Reading a nanobody interface with a Vibrio DUF952 protein

Our target was a DUF952 domain-containing protein from Vibrio, possibly a single domain of the full protein. The site was a patch of helices and loops, with a little strand, where hydrophobic side chains lay among polar and charged ones.

The target sequence was: MLYHLLTKDDYRKYESTEYYKPASFKNDGFIHLAYKEQVQKILDCFFVGVNEVYLLEIDINAVAQSLKDEPPAGIVDNGVLYPHLYSPLWKQAVVKTIRLVTDSAGALKANL

The starting nanobody was: EVQLVESGGGQVETGGSLRLSCQASGSTFSYYNMAWFRQRPGKEREFVATIMPFDGSTTYGSSVKGRFTISRDNAKSTVYLQMNSLKPEDTAVYYCYASNLVSKSWGQGTQVTVSS

Predicted complex (target, then binder):
């Protein structure tokens, strides 16, 4: 399974479309995805201070033909690759939506 | 890694405005998530605002939403915090923060004091 992380506002935009493109898609040409074990790192690094996040759980087989494992943008390659989706995200490829809210300590935990 | 230096703190009256700046050096600025935190007297450090790399998406703490605006200028390697309608409870040391998938950095902090 692959994951895409959305703020509440971006999740509302996702819900209204059959093929979703985050705002970054225009410049990047791909959608940033994550494997299960990478989700917590992304929360910790890019969702600092965010108290509500939506995880889209994506069937890897539904997107495989446009998927490429690449180094994260702007990082010297340290051997850790992240899945990049070189197409809009087809809503039917999303098999589950997980809403995360901060715990009593103010932390977002993926619990995957 | 990136090094961060805050500036623009000072004393201001209730209802006033200040603009904080955070100058980054060392690494490519445009790939970092940038944020402001603050530490009020006797309190733990708390989130104020964040601005993501790439699409520039912003998120604000509930106590500052509508009054504070975070922005970034990638050409100048600088993030800003425009603070309007300041209240005595906004008195704190404000810290710049930068993160990416491999590193996290804090600035030294700048004092903001809002007088009655």
């Amino acid at each position: 399974m692959l994951y895409h992380l959305l703020t509440k506002d971006d999740y509302r935009k996702y819900e209204s479309t059959e093929y979703y493109k985050p705002a970054s898609f225009k410049n990047d040409g791909f959608i940033h995805l994550a494997y299960k074990e990478q989700v917590q790192k992304i929360l910790d690094c890019f969702f600092v201070g965010v108290n509500e996040v939506y995880l889209l759980e994506i069937d890897i087989n539904a997107v495989a033909q446009s998927l490429k494992d690449e180094p994260p943008a702007g990082i010297v390659d340290n051997g850790v690759l992240y899945p990049h989706l070189y197409s809009p995200l087809w809503k039917q490829a999303v098999v589950k939506t997980i809403r995360l809210v901060t715990d009593s300590a103010g932390a977002l935990k993926a619990n995957l | 890694e990136v090094q961060l230096v805050e500036s623009g703190g000072g004393q201001v009256e209730t209802g006033g405005s200040l603009r904080l700046s955070c100058q980054a050096s060392g690494s490519t600025f445009s790939y970092y998530n940038m944020a402001w935190f603050r530490q009020r007297p006797g309190k733990e450090r708390e989130f104020v605002a964040t601005i993501m790399p790439f699409d520039g998406s912003t998120t604000y703490g509930s106590s500052v939403k509508g009054r504070f605006t975070i922005s970034r200028d990638n050409a100048k390697s600088t993030v800003y915090l425009q603070m309007n309608s300041l209240k005595p409870e906004d008195t704190a040391v404000y810290y710049c923060y930068a993160s990416n998938l491999v590193s996290k950095s804090w600035g030294q902090g700048t004092q903001v004091t809002v007088s009655s």

All structures were computed, and every change in binding reflects how a prediction model judged the interface, with nothing measured. Numbering runs sequentially along each chain, without an antibody scheme. Edits were always made in the nanobody, and each mutant was built from and compared with the best so far, the working design.

We began in CDR1 with tyrosine 31 to leucine, which sharply lowered predicted binding. The tyrosine had rested against the target's Ala73 and Gly74, and with leucine the model could not place the nanobody reliably. A flat ring probably covered this loop better than a shorter, branched side chain.

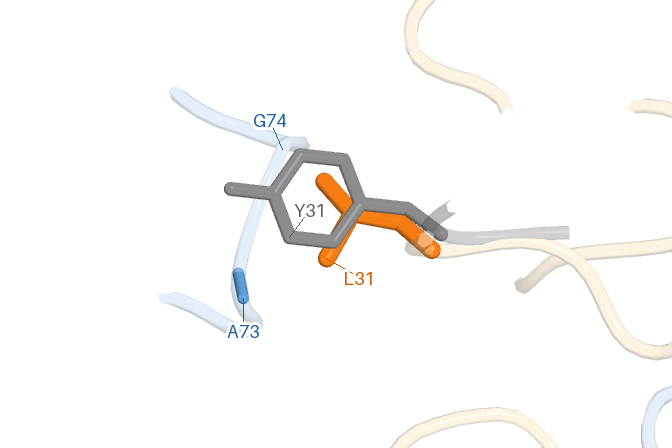
Tyrosine 31 to leucine beside target Ala73 and Gly74, with the old side chain gray, the new one orange and target residues blue. Dashes in these pictures mark polar contacts in a single prediction; the text goes by what most predictions agree on, which may be fewer bonds.

The next mutant combined asparagine 33 to serine in CDR1, phenylalanine 54 to serine in CDR2 and leucine 101 to phenylalanine in CDR3. Its predicted effect was to reduce binding. Ser33 still met the target's Phe46, but Ser54 gave up Ala73 and only grazed Ser24, Asp28 and His32. Phe101 kept the backbone hydrogen bond to target Lys41 and reached Ile42, while losing Cys45. No one edit could be blamed.

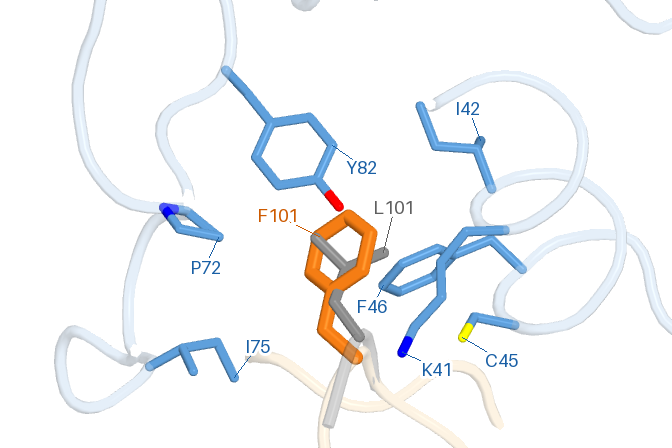
Leucine 101 to phenylalanine among target Lys41, Ile42, Cys45, Phe46, Pro72, Ile75 and Tyr82.

When we introduced threonine 50 to isoleucine in CDR2, we saw much looser predicted binding. The threonine had only brushed the target's Val48, yet the mutant had no dependable docking position. So faint a contact did not explain the loss.

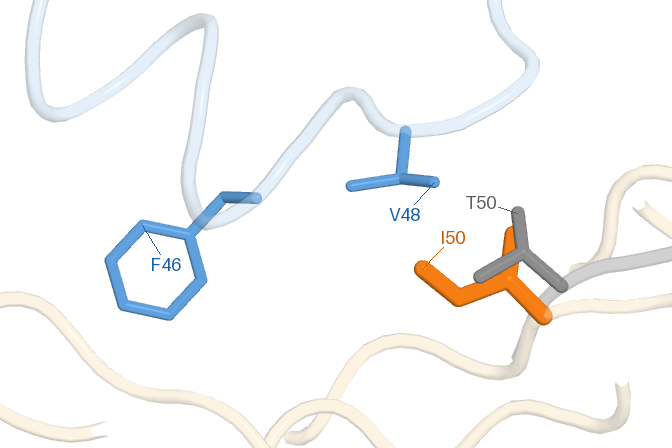
Threonine 50 to isoleucine near target Phe46 and Val48.

Tyrosine 31 to glutamate, together with asparagine 100 to aspartate and leucine 101 to lysine in CDR3, greatly lowered modelled binding. No trustworthy complex emerged. Leu101 had nestled among the target's Cys45, Phe46, Pro72 and Tyr82, a plausibly poor home for a charge. But the ring at 31 was gone too, and Asn100's light contacts may have changed, so the causes were entangled.

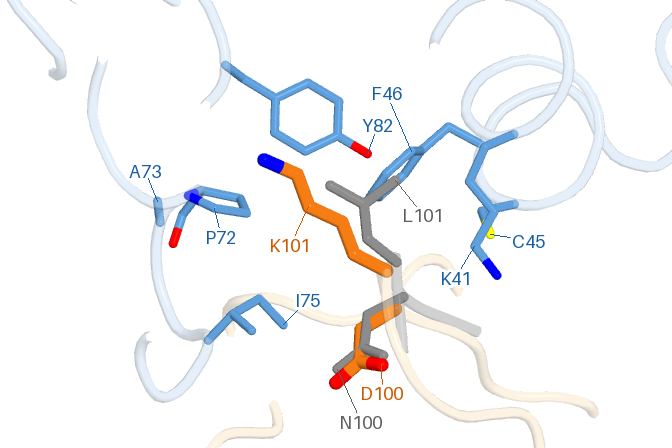
Leucine 101 to lysine and asparagine 100 to aspartate, overlaid on the earlier pose near target Lys41, Cys45, Phe46 and Ile75.

What serine 99 to threonine, in CDR3, did to predicted binding was reduce it drastically. The serine had sat against the target's Cys45 and hydrogen-bonded to its backbone. Threonine also offers a hydroxyl, yet the model found no convincing fit, suggesting little room for the extra methyl group.

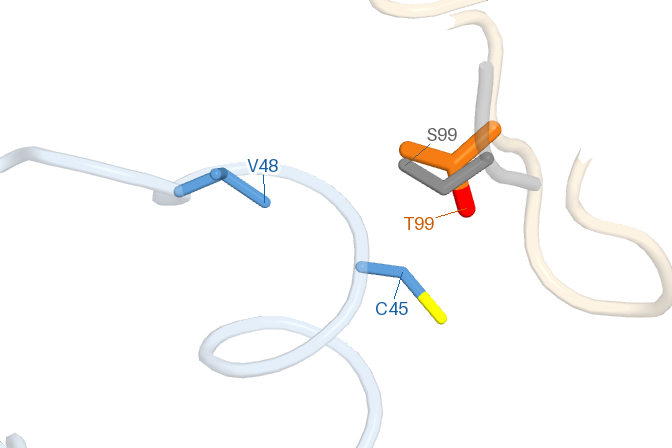
Serine 99 to threonine beside target Cys45 and Val48.

With threonine 50 to alanine, aspartate 55 to tyrosine in CDR2 and serine 99 to aspartate, we saw far looser computed binding. Asp55 had touched the target's Ala23 and lain near the like charge of Asp10. Any relief of that repulsion was hidden, as the mutant could not be docked with confidence. Disturbing Ser99 was a possible cause, though not an isolated one.

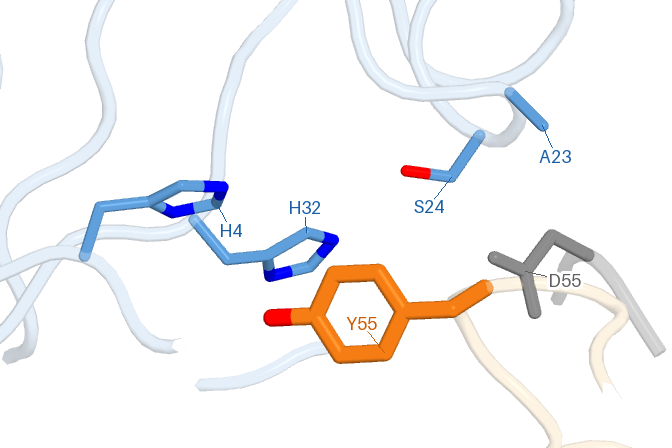
Aspartate 55 to tyrosine, overlaid on the earlier pose near target His4, Ala23, Ser24 and His32.

Asparagine 100 to aspartate, now alone, lowered predicted binding. The asparagine had skimmed the target's Cys45, Phe46 and Ile75, whereas the aspartate settled against Ile75. Although the nanobody's Phe54 gained contact with target His32, putting a charge beside hydrophobic residues may have cost more.

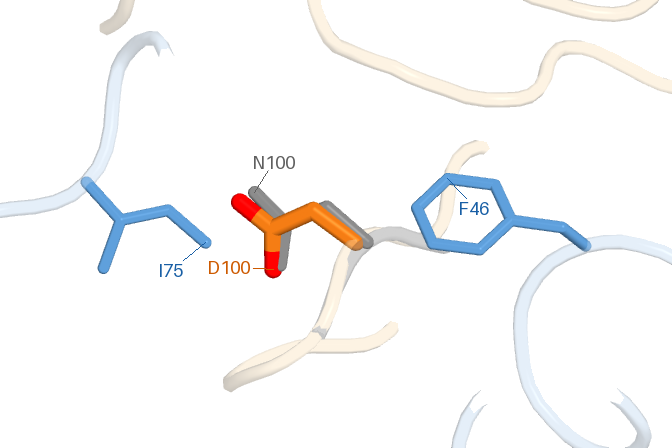
Asparagine 100 to aspartate near target Phe46 and Ile75.

For tyrosine 97 to histidine, at the base of CDR3, the predicted effect on binding was essentially nothing. Either ring leaned on the target's Val48, which suggested some freedom here. The nanobody's Phe54 picked up target His32, while its framework Phe47 let go of Val48. We kept the tyrosine.

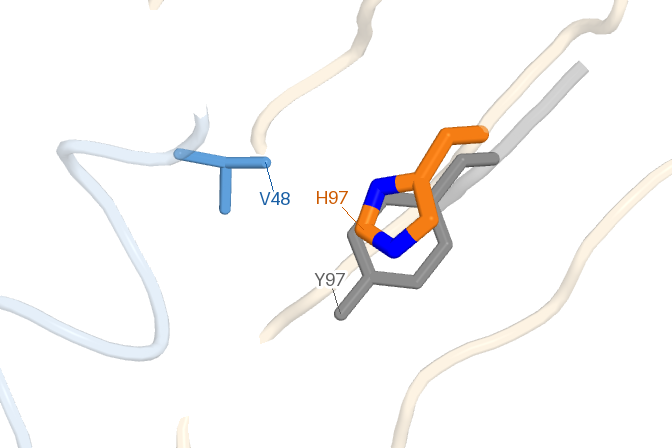
Tyrosine 97 to histidine beside target Val48.

When we introduced phenylalanine 54 to lysine, predicted binding became much looser. The ring had lain against the target's Ala73, and the lysine mutant found no settled placement. A flexible, charged chain was presumably a poor substitute for that broad nonpolar surface.

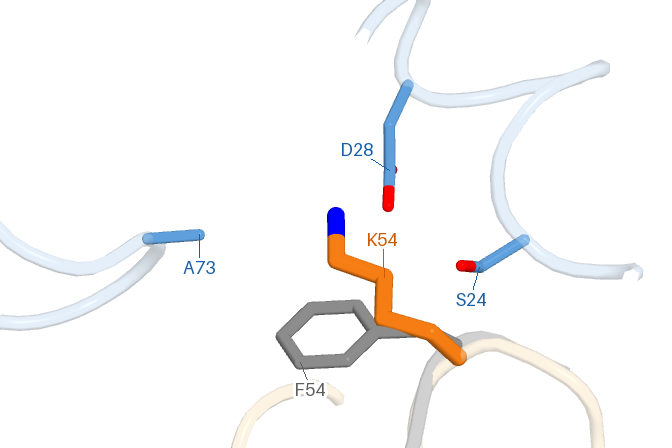
Phenylalanine 54 to lysine, overlaid on the earlier pose near target Ser24, Asp28 and Ala73.

Serine 57 to glycine, in CDR2, raised predicted binding. Neither residue touched the target consistently, but elsewhere the nanobody's Met52 gained contact with target Thr7, Phe54 with Asn27, and Leu101 with Lys41. Glycine allows backbone angles that other residues resist, so it may have let the loop settle better. This mutant became the working design.

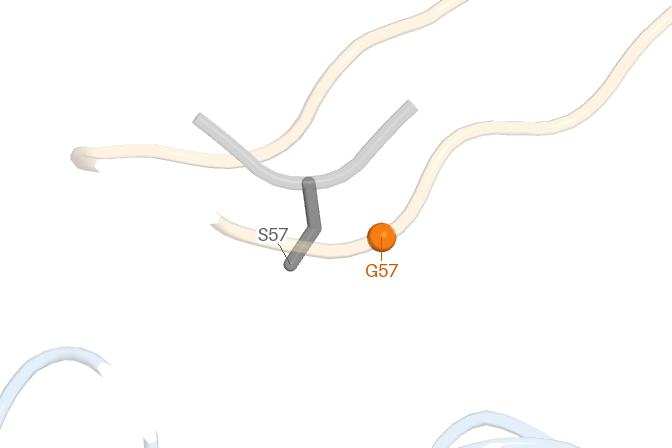
Serine 57 to glycine, with no target residue close enough to draw.

What asparagine 33 to phenylalanine did to modelled binding was reduce it severely. The ring extended this position's reach from the target's Phe46 to its Phe47 and Val48, but the nanobody's Leu101 lost its packing with target Lys41 and Ile42. In this setting, a local gain apparently unsettled CDR3.

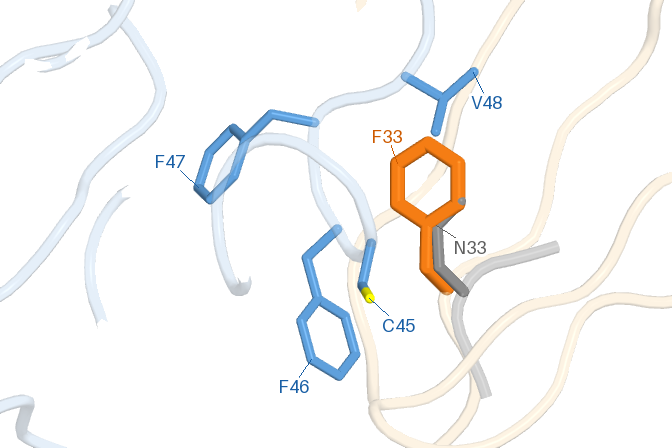
Asparagine 33 to phenylalanine beside target Cys45, Phe46, Phe47 and Val48.

With serine 99 to glycine, we saw looser predicted binding. The hydrogen bond to the target's Cys45 backbone disappeared, leaving faint contact with Cys45 and Phe46, and Leu101 no longer pressed against target Lys41. New hydrogen bonds, from Asn33 to the target's Phe46 backbone and from the Gly57 backbone to target Asp10, did not compensate. Serine's hydroxyl seemed to matter as well as its small size.

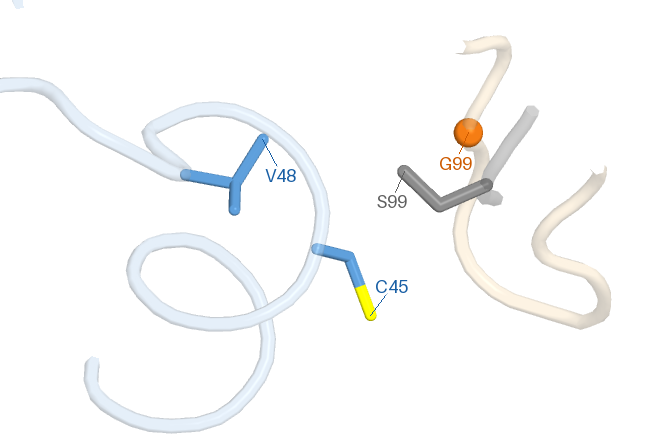
Serine 99 to glycine near target Cys45 and Val48.

Leucine 101 to glutamate steeply lowered predicted binding. In the working design, the leucine lay among the target's Lys41, Ile42, Cys45, Phe46, Pro72 and Tyr82, and glutamate left the complex unresolved. Despite the nearby lysine, stripping water from a carboxylate in this largely nonpolar pocket was probably too costly.

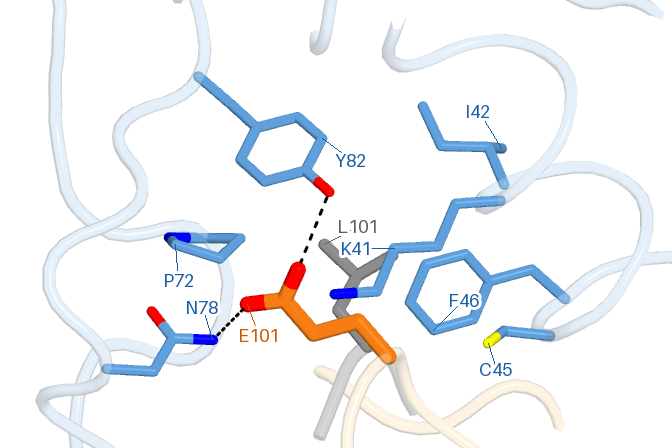
Leucine 101 to glutamate among target Lys41, Ile42, Cys45, Phe46, Pro72, Asn78 and Tyr82.

Another mutant joined threonine 28 to glycine in CDR1 with asparagine 100 to serine and valine 102 to phenylalanine in CDR3. Its computed effect was to reduce binding greatly. Thr28 had met the target's Gly74, while Asn100 and Val102 lay against Ile75, and afterwards no reliable arrangement was found. All the edits faced one target loop, but their shares could not be separated.

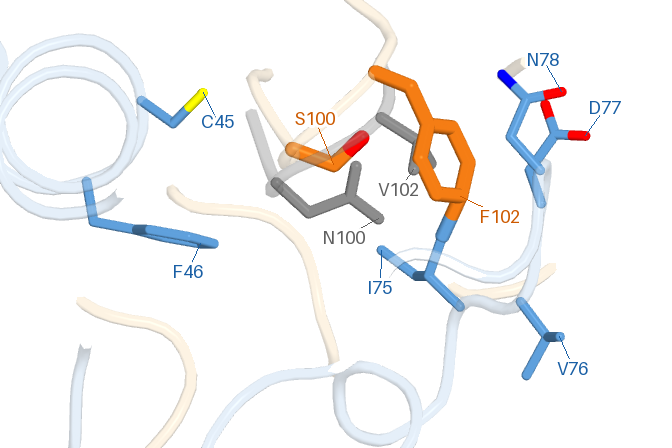
Valine 102 to phenylalanine and asparagine 100 to serine near target Cys45, Phe46, Ile75, Val76, Asp77 and Asn78.

When we introduced serine 99 to tyrosine, we saw far looser predicted binding. The close hydrogen bond to the target's Cys45 gave way to a complex the model could not pin down. As with threonine, crowding was the likely reason, and tyrosine's hydroxyl sits much farther from the backbone.

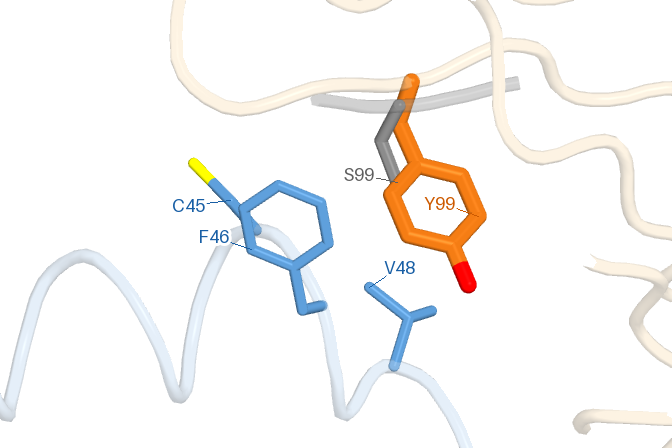
Serine 99 to tyrosine near target Cys45, Phe46 and Val48.

Tyrosine 31 to phenylalanine, serine 99 to lysine and leucine 101 to phenylalanine together lowered predicted binding markedly, leaving no credible binding geometry. The first edit removed the hydroxyl of a tyrosine that by now hydrogen-bonded to the target's Asp28. The others put a long chain beside target Cys45 and a ring into the leucine's pocket. Any of these could have contributed.

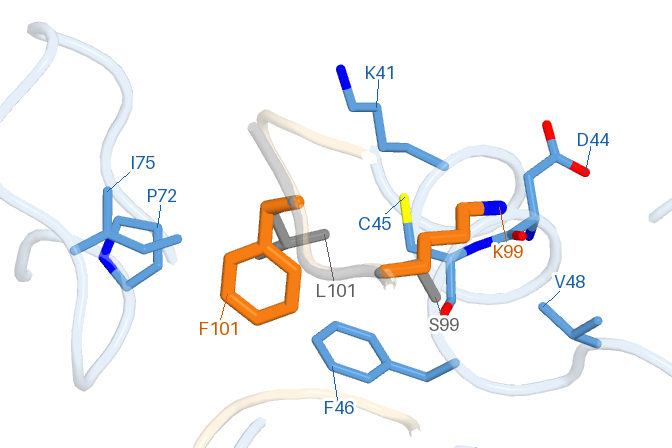
Leucine 101 to phenylalanine and serine 99 to lysine, overlaid on the earlier pose near target Lys41, Asp44, Cys45, Phe46 and Pro72.

What aspartate 55 to glycine did to predicted binding was improve it. The aspartate no longer had a lasting target contact, and the glycine merely brushed Ala23, so direct contacts explained little. Added loop freedom, or removing a negative charge once seen near target Asp10, might have helped. The working design now carried both CDR2 glycines.

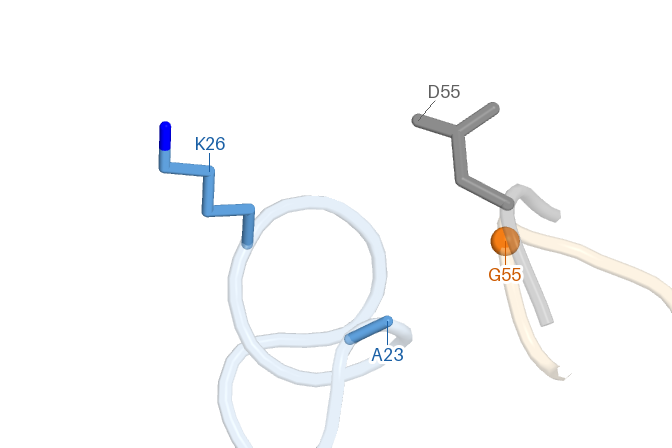
Aspartate 55 to glycine near target Ala23 and Lys26.

With threonine 28 to serine, asparagine 33 to phenylalanine and, in CDR2, methionine 52 to glutamine, we saw tighter predicted binding. Ser28 preserved the hydrogen bond to the target's Gly74 backbone, and Phe33 again spanned the target's Phe46, Phe47 and Val48. Gln52 kept methionine's contacts with target Thr7 and Phe47, and added a hydrogen bond to the Phe46 backbone. The nanobody's Tyr31 gained hydrogen bonds to target Asn27 and Asp28, though its Phe47, Ser99 and Leu101 each lost some packing.

Phe33 had fared badly before, so its effect seemed to depend on its company, which now also included Gly55. Glutamine's new bond was a plausible help, but no mutant isolated it. All three edits entered the working design.

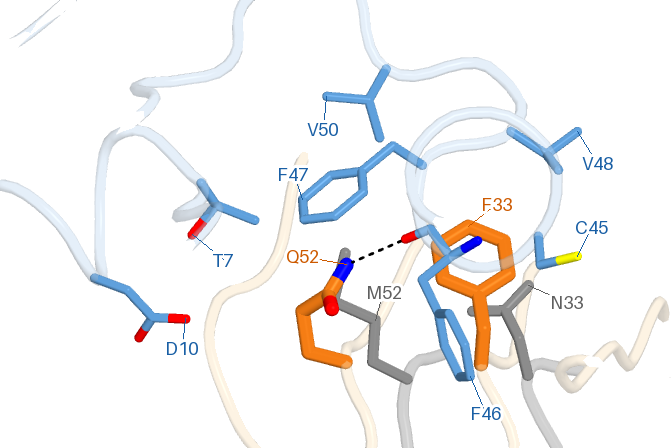
Methionine 52 to glutamine and asparagine 33 to phenylalanine near target Thr7, Asp10, Cys45, Phe46, Phe47, Val48 and Val50.

Threonine 59 to lysine in CDR2, with serine 99 to isoleucine and asparagine 100 to leucine, strongly lowered modelled binding. The original residues had met the target's Thr7 and Val50, Cys45, and Ile75, respectively, and the mutant could not be positioned with any assurance. A branched residue at 99 echoed the threonine result, although the other edits may have mattered too.

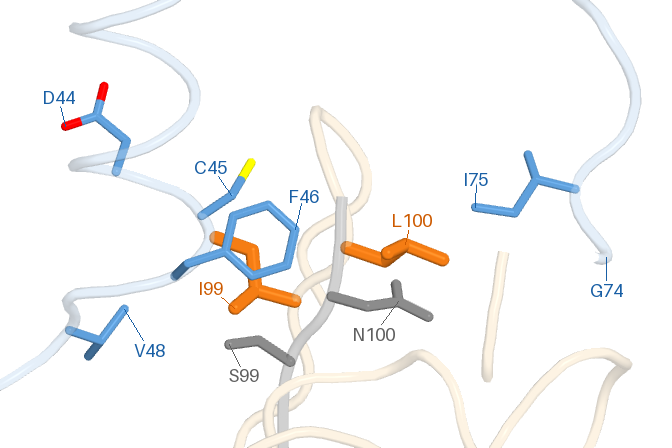
Asparagine 100 to leucine and serine 99 to isoleucine near target Asp44, Cys45, Phe46, Val48, Gly74 and Ile75.

The best design overall therefore carried Ser28, Phe33, Gln52, Gly55 and Gly57. It had a confidently modelled interface and was predicted to bind far better than the start.

Its sequence was: EVQLVESGGGQVETGGSLRLSCQASGSSFSYYFMAWFRQRPGKEREFVATIQPFGGGTTYGSSVKGRFTISRDNAKSTVYLQMNSLKPEDTAVYYCYASNLVSKSWGQGTQVTVSS

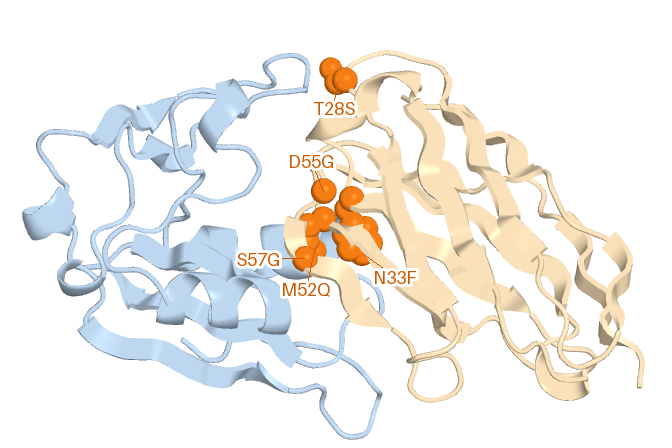
The final complex, with the target pale blue, the nanobody pale orange and side chains that differ from the start as orange spheres.

So what did this target want? The predictions favored a nanobody that covered the target's hydrophobic stretch from Cys45 to Val50 and hydrogen-bonded to its backbone. In CDR3, that meant a small serine at 99, a nonpolar leucine at 101, and neutral Asn100 and Val102 against target Ile75. Either tyrosine or histidine served at 97, beside target Val48.

In CDR1 and CDR2, they favored tyrosine at 31, covering target Ala73 and Gly74 while bonding to Asn27 and Asp28, along with threonine at 50, a ring at 54 and glycines at 55 and 57. Phe33 was favored only in a design that also had Ser28, Gln52 and Gly55. The changes to avoid, by these predictions, were enlarging or removing the side chain at 99, putting acids at 100 or 101, and using leucine at 31, isoleucine at 50 or lysine at 54.